# Mutating an antibody Fv against a helix-turn-helix DNA binding domain protein

The target was a helix-turn-helix DNA binding domain protein: MHLPGTPGPTLIDIYSALTLEERDALVPHLIGDTSADWLASILRIHGHDVSATTIRTYRRSLRQEGGSSERAA

The starting Fv, with each chain numbered sequentially: VH: QVQLVQSGAEVKKPGASVKVSCKASGYTFTSDAIHWVRQAPGQGLEWMGRINRRRDNPKYAPRLQDRVTMTRDTSTSTVYMELSSLRSEDTAVYYCARWTLTGDNYWGQGTTVTVSS VL: DVVMTQSPLSLPVTLGQPASISCKSSQSYSDDDGDILINWFQQRPGQSPRRLIYWVSNRDSGVPDRFSGSGSGTDFTLKISRVEAEDVGVYYCMQYLGTTITFGQGTRLEIK

Here is the predicted structure of the unmutated complex.
């Protein structure tokens, strides 16, 4: 299993270092609504150097790859 | 199976230093963070800091950063927490703990440090 | 400093009755990116703490299903559906912030 879309090298490296359990728990939060600042904080405390900007950039790339225009909700 | 075994109780005078050890046994997964948490009598938990892989410097709670040093001896799978310039309010049980991002939840048995004149 | 405020600080409960513990963070994220996820720890009398709940609602291995966590934003709750004698102890919420960790001040659960 891999990260969806086209993640940058930092997220690929982090994902590669995680256990299967950690990947399964983390990926929904990377692509979902969990605070990017908070995710970056917990990853850094556990030895994975990443910025919130890196996470936000990845999320933007998923939106661009996953569709054209936003739907009316 | 991971176990964390800490060094024994210490009695110190104000102004001295104490160094508590925490020996890990068993296999380490991808995360190797060891946290230090202390608890003064009748009080709650206070995070002191953590030490990670060799490349990453330890991180300390701002209140303690001038007095705490955490080190690691990989040859013995042991981490150390040293607290200097001890005061009576440093009397506490000192725990080492490992919890990974989403798994593993291991705590040492605690080390009582008593600071008294 | 971020403060994690728990209420109540002391919680006497009759065996078999539910218990509810609140944890509130003093700060929210300024960028409105989304939710903060917190952990809950338990410390039984004379024992080391242990994590019960990670990331708001996930029970650690071996934690009975009578424990549940919920919440979002800055307000979080730990519930015990039916308190048993082994549940006596102090419960702490915990949050990661920046490069540090902050615990709540604790809630002492006692049997009436």
């Amino acid at each position: 299993m891999h990260l969806p879309g086209t993640p940058g090298p930092t997220l690929i490296d982090i994902y590669s270092a995680l256990t299967l359990e950690e990947r399964d728990a983390l990926v929904p939060h990377l692509i979902g609504d969990t605070s990017a600042d908070w995710l970056a904080s917990i990853l850094r405390i556990h030895g994975h150097d990443v910025s919130a900007t890196t996470i936000r950039t990845y999320r933007r790339s998923l939106r661009q790859e996953g569709g054209s225009s936003e739907r009316a909700a | 199976q991971v176990q964390l075994v800490q060094s024994g109780a210490e009695v110190k005078k104000p102004g001295a230093s104490v160094k508590v050890s925490c020996k890990a046994s068993g296999y380490t997964f991808t995360s190797d963070a060891i946290h230090w948490v202390r608890q003064a009598p009748g009080q709650g938990l206070e995070w002191m800091g953590r030490i990670n892989r060799r490349r990453d410097n330890p991180k300390y709670a701002p209140r303690l950063q001038d007095r705490v040093t955490m080190t690691r001896d990989t040859s013995t799978s042991t981490v150390y927490m040293e607290l200097s310039s001890l005061r009576s309010e440093d009397t506490a049980v000192y725990y080492c703990a490992r919890w990974t991002l989403t798994g593993d939840n291991y705590w040492g048995q605690g080390t009582t440090v008593t600071v008294s004149s | 400093d971020v403060v994690m405020t728990q209420s109540p600080l002391s919680l006497p409960v009759t065996l078999g009755q539910p218990a509810s513990i609140s944890c509130k963070s003093s700060q929210s994220y300024s960028d409105d990116d989304g939710d903060i996820l917190i952990n809950w720890f338990q410390q039984r009398p004379g024992q080391s703490p242990r994590r019960l709940i990670y990331w708001v609602s996930n029970r650690d291995s071996g934690v009975p299903d009578r424990f549940s966590g919920s919440g979002s934003g800055t307000d979080f709750t730990l519930k015990i559906s039916r308190v048993e004698a082994e549940d006596v102890g102090v419960y702490y919420c915990m949050q990661y912030l920046g490069t540090t960790i902050t615990f709540g001040q604790g809630t002492r659960l006692e049997i009436k």

Every structure and every effect on binding described here came from computation, not from an experiment.

## Round 1: heavy Arg54 to Lys, light Asp33 to Glu

Heavy Arg54 had no consistent contact with the target. Light Asp33 lay against target Ser35 and formed a salt bridge with Arg56, close to the like-charged Asp37.

Predicted affinity was essentially unchanged, so the starting design remained the parent. Lys54 grazed target Gly47, while the longer Glu33 found no lasting partner, suggesting that the aspartate's attraction and repulsion had roughly cancelled.

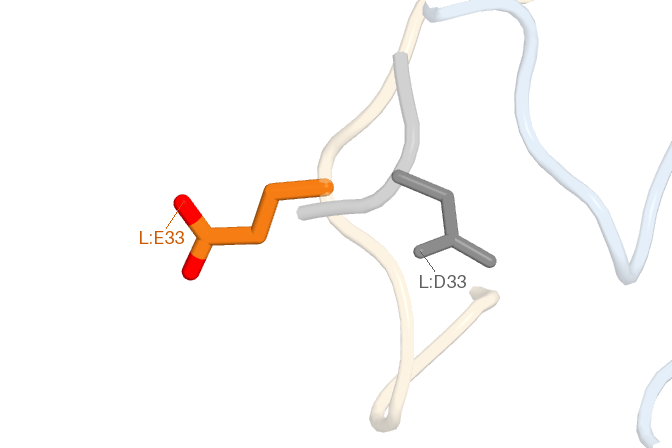
Light Asp33 (gray) to Glu (orange), with the old binder laid onto the new pose and no target residue (blue elsewhere) near enough to draw. Throughout, dashed lines are the polar contacts of just the one model drawn; the text follows the consensus of the predictions, so the two can differ.

## Round 2: heavy Trp99 to Ser, light Asp33 to Glu

The same light mutation was paired with a serine in place of heavy Trp99, which only brushed target His46.

The variant scored about level with the parent and was not kept. Ser99 and the heavy Thr100 backbone hydrogen-bonded to His46, while Glu33 again disengaged and light Ile101 left target Ile45. Gains and losses may have balanced.

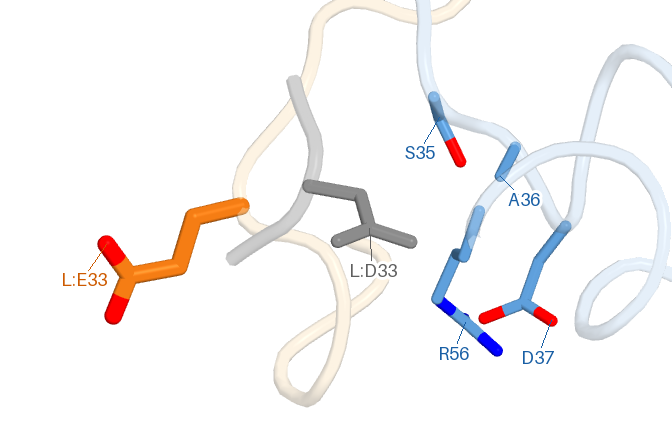
Light Asp33 to Glu, with target Ser35, Ala36, Asp37 and Arg56.

## Round 3: light Gly34 to Ser, light Tyr96 to His

Light Gly34 skimmed the target's Asp33–Ser35 loop. Light Tyr96 rested against target Ile42, Ile45 and His46, hydrogen-bonding to the histidine.

The pair was computed to be unfavorable, and the complex could not be modelled reliably. Histidine probably covered the isoleucines less well than tyrosine, though losing glycine's flexibility could also have mattered.

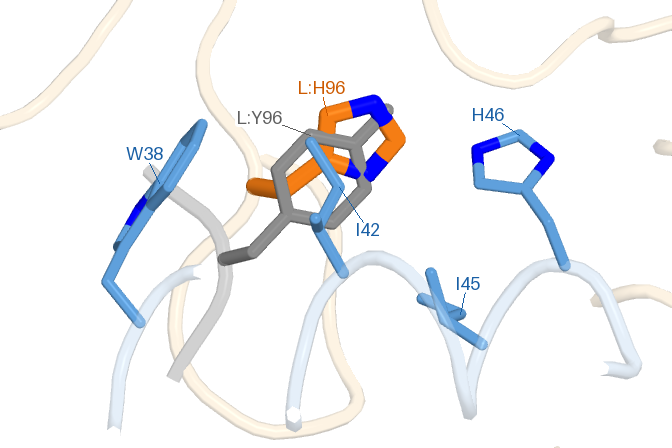
Light Tyr96 to His, with target Trp38, Ile42, Ile45 and His46.

## Round 4: light Leu37 to Ile, light Gly98 to Pro

Light Leu37 sat among target His29, Thr34 and Trp38, with a backbone hydrogen bond to Trp38. The light Gly98 backbone bonded to target Ser41.

Predicted affinity decreased, and the binding geometry became uncertain. Isoleucine branches next to the backbone and proline constrains it, so either might have disturbed those bonds.

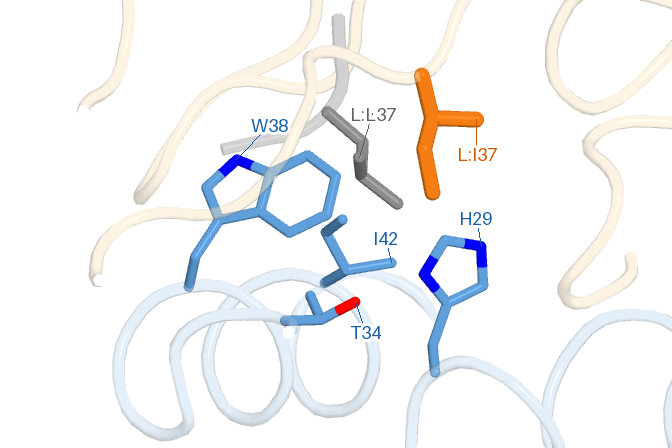
Light Leu37 to Ile, with target His29, Thr34, Trp38 and Ile42.

## Round 5: heavy Leu101 to Ser, light Tyr29 to Asn

Heavy Leu101 contacted target Glu22, Ile42 and His46, while light Tyr29 leaned on target Asp37 and Trp38.

This variant scored below the parent, with no dependable model of the complex. Both replacements were smaller and more polar, so lost hydrophobic packing was a plausible cause.

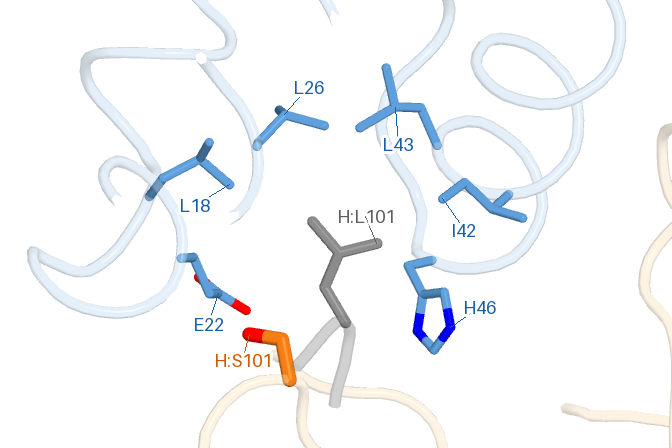
Heavy Leu101 to Ser, laid onto the parent's pose, with target Leu18, Glu22, Ile42 and His46.

## Round 6: light Leu37 to Thr, light Tyr96 to Pro

Light Leu37 covered the target's Trp38 region, and light Tyr96 covered its Ile42, Ile45 and His46.

Replacing both was computed to be unfavorable and left the Fv's placement unclear. Threonine offers less nonpolar surface, and proline lacks tyrosine's aromatic ring and hydroxyl, so both patches probably suffered.

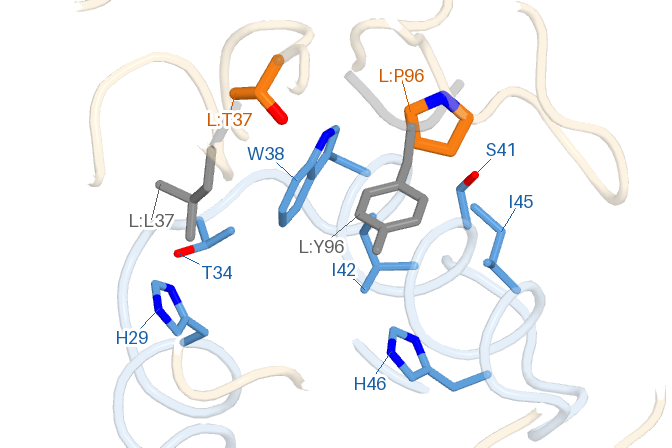
Light Tyr96 to Pro and Leu37 to Thr, with target His29, Trp38, Ile42, Ile45 and His46.

## Round 7: heavy Ser31 to Asn, heavy Thr100 to Arg

Both original residues made glancing contact with target His46, and Thr100 also just reached target Glu22.

Predicted affinity increased, and both mutations entered the parent. Arg100 lay against Glu22 and formed a salt bridge with it, heavy Thr102 shifted from target Ala25 to Glu22, and Asn31 stayed peripheral. Pairing a long, positive side chain with the glutamate was the likeliest explanation, although neither mutation was tried alone.

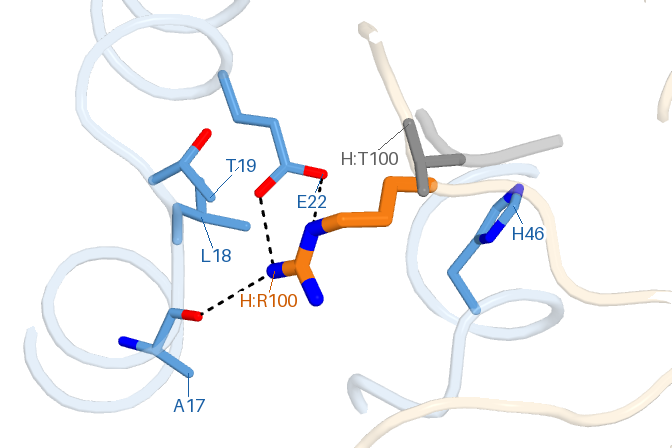
Heavy Thr100 to Arg, with target Ala17, Leu18, Thr19, Glu22 and His46.

## Round 8: heavy Arg54 to Lys, light Thr99 to Asp

Heavy Arg54 still lacked a regular partner, and light Thr99 only grazed target Arg44 and Ile45.

The variant scored above the parent and replaced it. Asp99 formed a salt bridge with Arg44, while Lys54 brushed target Gly47 as in round 1. That pointed toward the new charge pair, without isolating its effect.

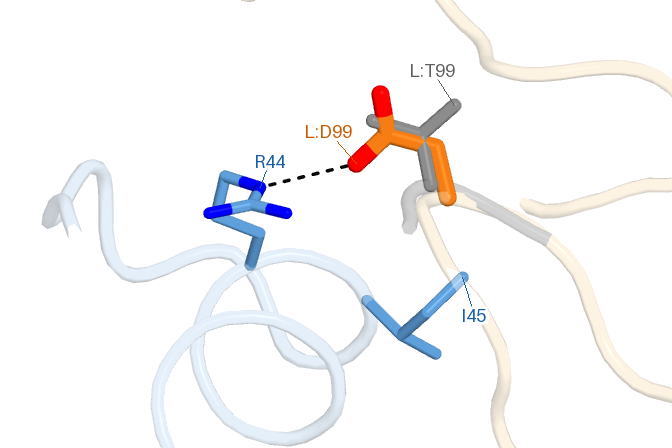
Light Thr99 to Asp, with target Arg44 and Ile45.

## Round 9: heavy Leu101 to Ser, light Trp55 to Ser

Heavy Leu101 now touched target Leu18, Glu22, Ile42 and His46, its backbone bonding to Glu22. Light Trp55 spanned target Ala25, Leu26, His29, Trp38 and Ile42.

Predicted affinity decreased sharply, and no trustworthy structure emerged. Two serines presumably could not cover this broad, largely nonpolar surface.

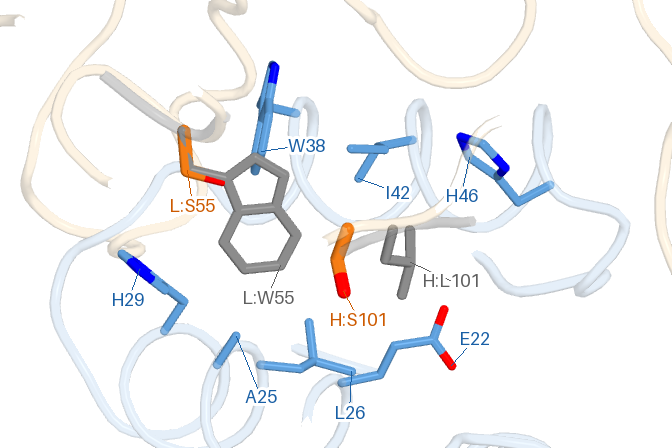
Heavy Leu101 to Ser and light Trp55 to Ser, laid onto the parent's pose, with target Glu22, Leu26, Trp38 and Ile42.

## Round 10: heavy Leu101 to Ser, light Leu37 to Tyr

The same heavy mutation came with a larger residue for light Leu37, the neighbor of target His29, Thr34 and Trp38.

The combination was computed to be strongly unfavorable, with its geometry unresolved. Tyrosine may have crowded the site, but every variant carrying Ser101 had fared poorly, consistent with a need for the heavy leucine.

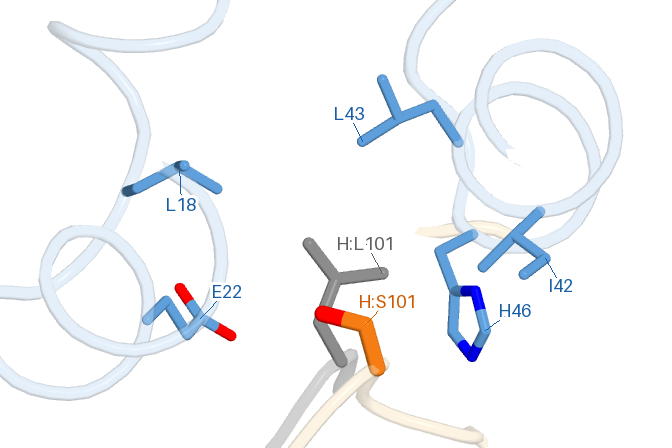
Heavy Leu101 to Ser, with target Leu18, Glu22, Ile42, Leu43 and His46.

## Round 11: heavy Arg100 to Tyr, light Asp32 to Tyr

Heavy Arg100 formed a salt bridge with target Glu22 and bonded to the Ala17 backbone. Light Asp32 paired with target Arg56.

The double tyrosine scored below the parent. Tyr100 touched target Leu18, Glu22 and His46 and hydrogen-bonded to His48, while Tyr32 met target Ser35 and Asp37. The added packing apparently did not repay losing both salt bridges and heavy Leu101's hold on Leu18 and Glu22.

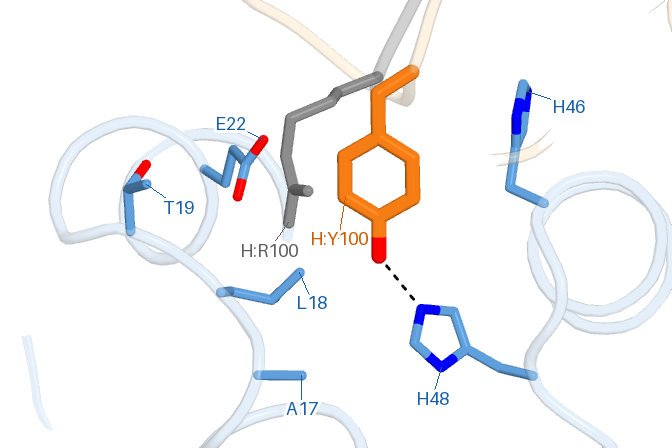
Heavy Arg100 to Tyr, with target Ala17, Leu18, Glu22, His46 and His48.

## Round 12: heavy Arg100 to Met, heavy Leu101 to Ala

These neighbors both engaged target Glu22, and Leu101 also reached target Leu18, Ile42 and His46.

A large decrease in predicted affinity followed, and the Fv could not be placed with confidence. Methionine lacks arginine's charge and alanine lacks leucine's reach, so the loop probably lost both kinds of grip.

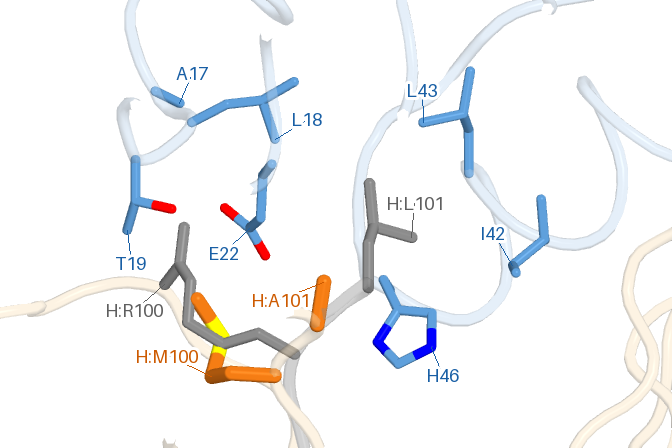
Heavy Leu101 to Ala and Arg100 to Met, laid onto the parent's pose, with target Leu18, Glu22, Ile42 and His46.

## Round 13: heavy Arg100 to Glu, light Trp55 to Leu

Heavy Arg100 paired with target Glu22, and light Trp55 bridged the target helices carrying Leu26 and Trp38.

The variant scored far below the parent and gave no reliable complex. Glutamate likely repelled Glu22, and leucine, though hydrophobic, may have been too small to replace tryptophan.

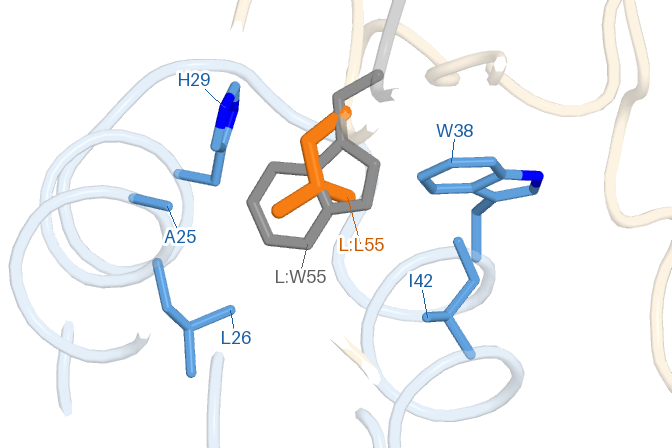
Light Trp55 to Leu, with target Ala25, Leu26, His29, Trp38 and Ile42.

## Round 14: light Asp32 to Met, light Leu97 to Phe

Light Asp32 held a salt bridge to target Arg56, while light Leu97 skimmed target Ser41.

Predicted affinity increased greatly, making this the new parent. Met32 had no persistent target contact, and Phe97 still only skimmed Ser41. Light Asp33 gained hydrogen bonds to target Ser35 and the Ala36 backbone, and took over from light Tyr29 in packing against target Asp37.

The mutated residues' contacts did not explain the gain. The loops may have settled more favorably, but the same two bonds had appeared in round 11 without an overall improvement.

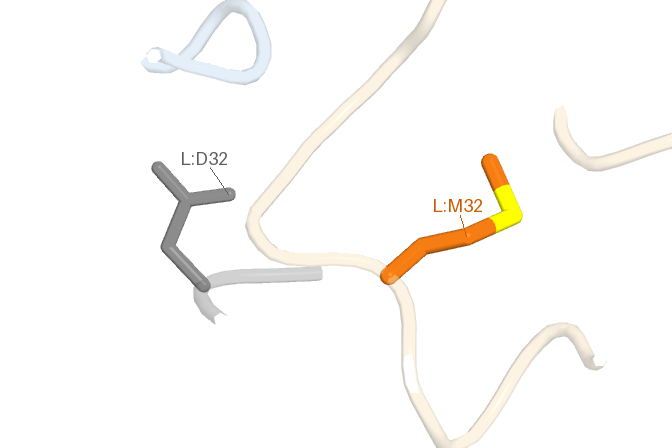
Light Asp32 to Met, with the old binder laid onto the new pose and no target residue near enough to draw.

## Round 15: light Ile36 to Leu, light Thr100 to Leu

Light Ile36 rested on target Trp38, and light Thr100 lightly touched target Ser41 and Ile45.

The pair was computed to be strongly unfavorable. Leu36 kept the Trp38 contact and Leu100 grazed Ile45. Although some contacts formed elsewhere, heavy Arg50 lost its hold on Ile45 and heavy Leu101 left target Ile42, suggesting a costly shift across the interface.

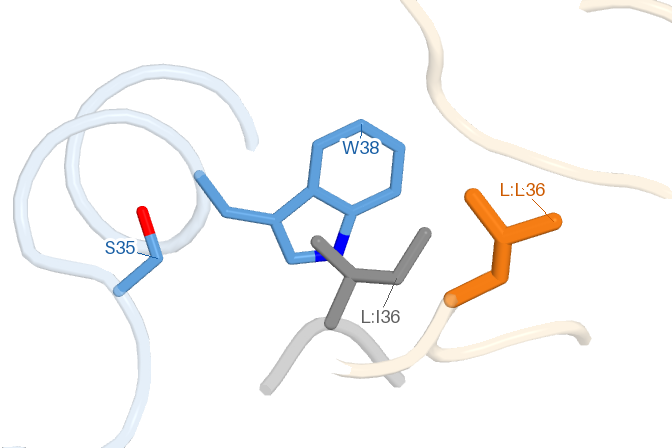
Light Ile36 to Leu, with target Ser35 and Trp38.

## Round 16: heavy Trp99 to Ser, light Asp33 to Glu

Round 2's mutations returned on the current parent. Heavy Trp99 lay against target His46 and bonded to it through the backbone. Light Asp33 hydrogen-bonded to target Ser35 and the Ala36 and Asp37 backbones, besides pairing with Arg56.

Predicted affinity decreased steeply. Ser99 kept only the backbone bond, and Glu33 merely brushed Ser35 and Ala36. Mutations that had once been neutral probably cost more because both original residues now did more.

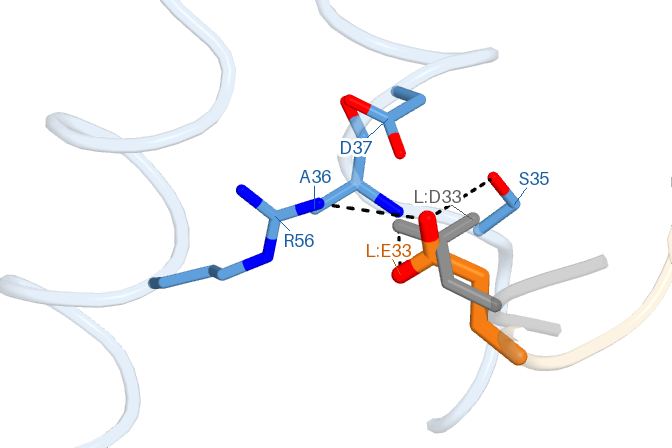
Light Asp33 to Glu, with target Ser35, Ala36, Asp37 and Arg56.

## Round 17: light Ile36 to Leu, light Gly98 to Gln

Light Ile36 contacted target Trp38, and the light Gly98 backbone bonded to target Ser41.

This variant scored below the parent. Leu36 stayed on Trp38, but Gln98 lost the Ser41 bond. As in round 15, heavy Arg50 and Leu101 lost packing against target Ile45 and Ile42, respectively, casting suspicion on the shared Leu36.

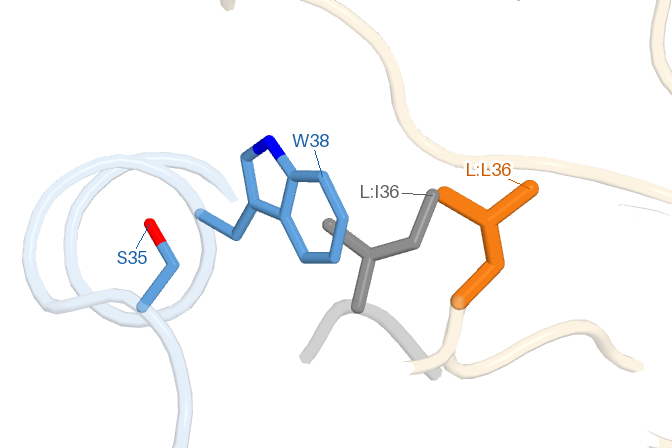
Light Ile36 to Leu, with target Ser35 and Trp38.

## What the predictions favored

The best design came from round 14 and scored far above the start. It carried heavy Ser31 to Asn, Arg54 to Lys and Thr100 to Arg, plus light Asp32 to Met, Leu97 to Phe and Thr99 to Asp.

Its sequence: VH: QVQLVQSGAEVKKPGASVKVSCKASGYTFTNDAIHWVRQAPGQGLEWMGRINRKRDNPKYAPRLQDRVTMTRDTSTSTVYMELSSLRSEDTAVYYCARWRLTGDNYWGQGTTVTVSS VL: DVVMTQSPLSLPVTLGQPASISCKSSQSYSDMDGDILINWFQQRPGQSPRRLIYWVSNRDSGVPDRFSGSGSGTDFTLKISRVEAEDVGVYYCMQYFGDTITFGQGTRLEIK

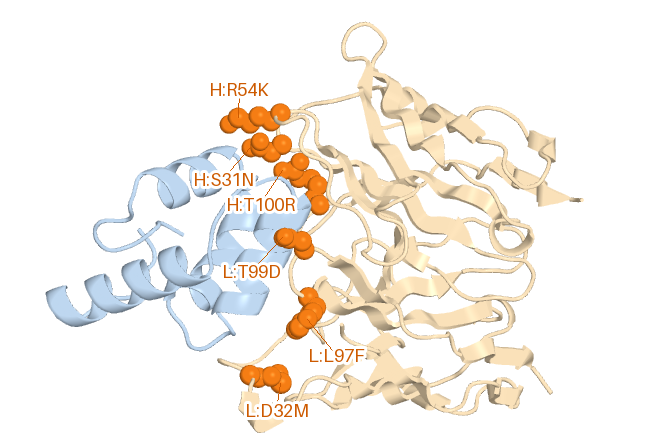
The final complex, with the target pale blue, the binder pale orange and the mutated side chains as orange spheres.

The predictions favored large hydrophobic side chains over target Trp38, Ile42, Ile45 and His46, supplied by heavy Leu101 and light Leu37, Trp55 and Tyr96. Around that core they favored complementary charges: heavy Arg100 for target Glu22, light Asp99 for target Arg44, and the short light Asp33 for target Arg56 and the hydrogen-bonding site around Ser35. Heavy Arg50 and Trp99 and light Gly98 added hydrogen bonds involving backbone atoms. Light Met32 and Phe97 were favored together, for unclear reasons.

Because mutations came in pairs, individual roles remained inferences. Within that limit, the predictions argued against shrinking the core residues, removing the positive charge at heavy 100, putting proline at light 96 or 98, and assuming that leucine and isoleucine, or aspartate and glutamate, were interchangeable.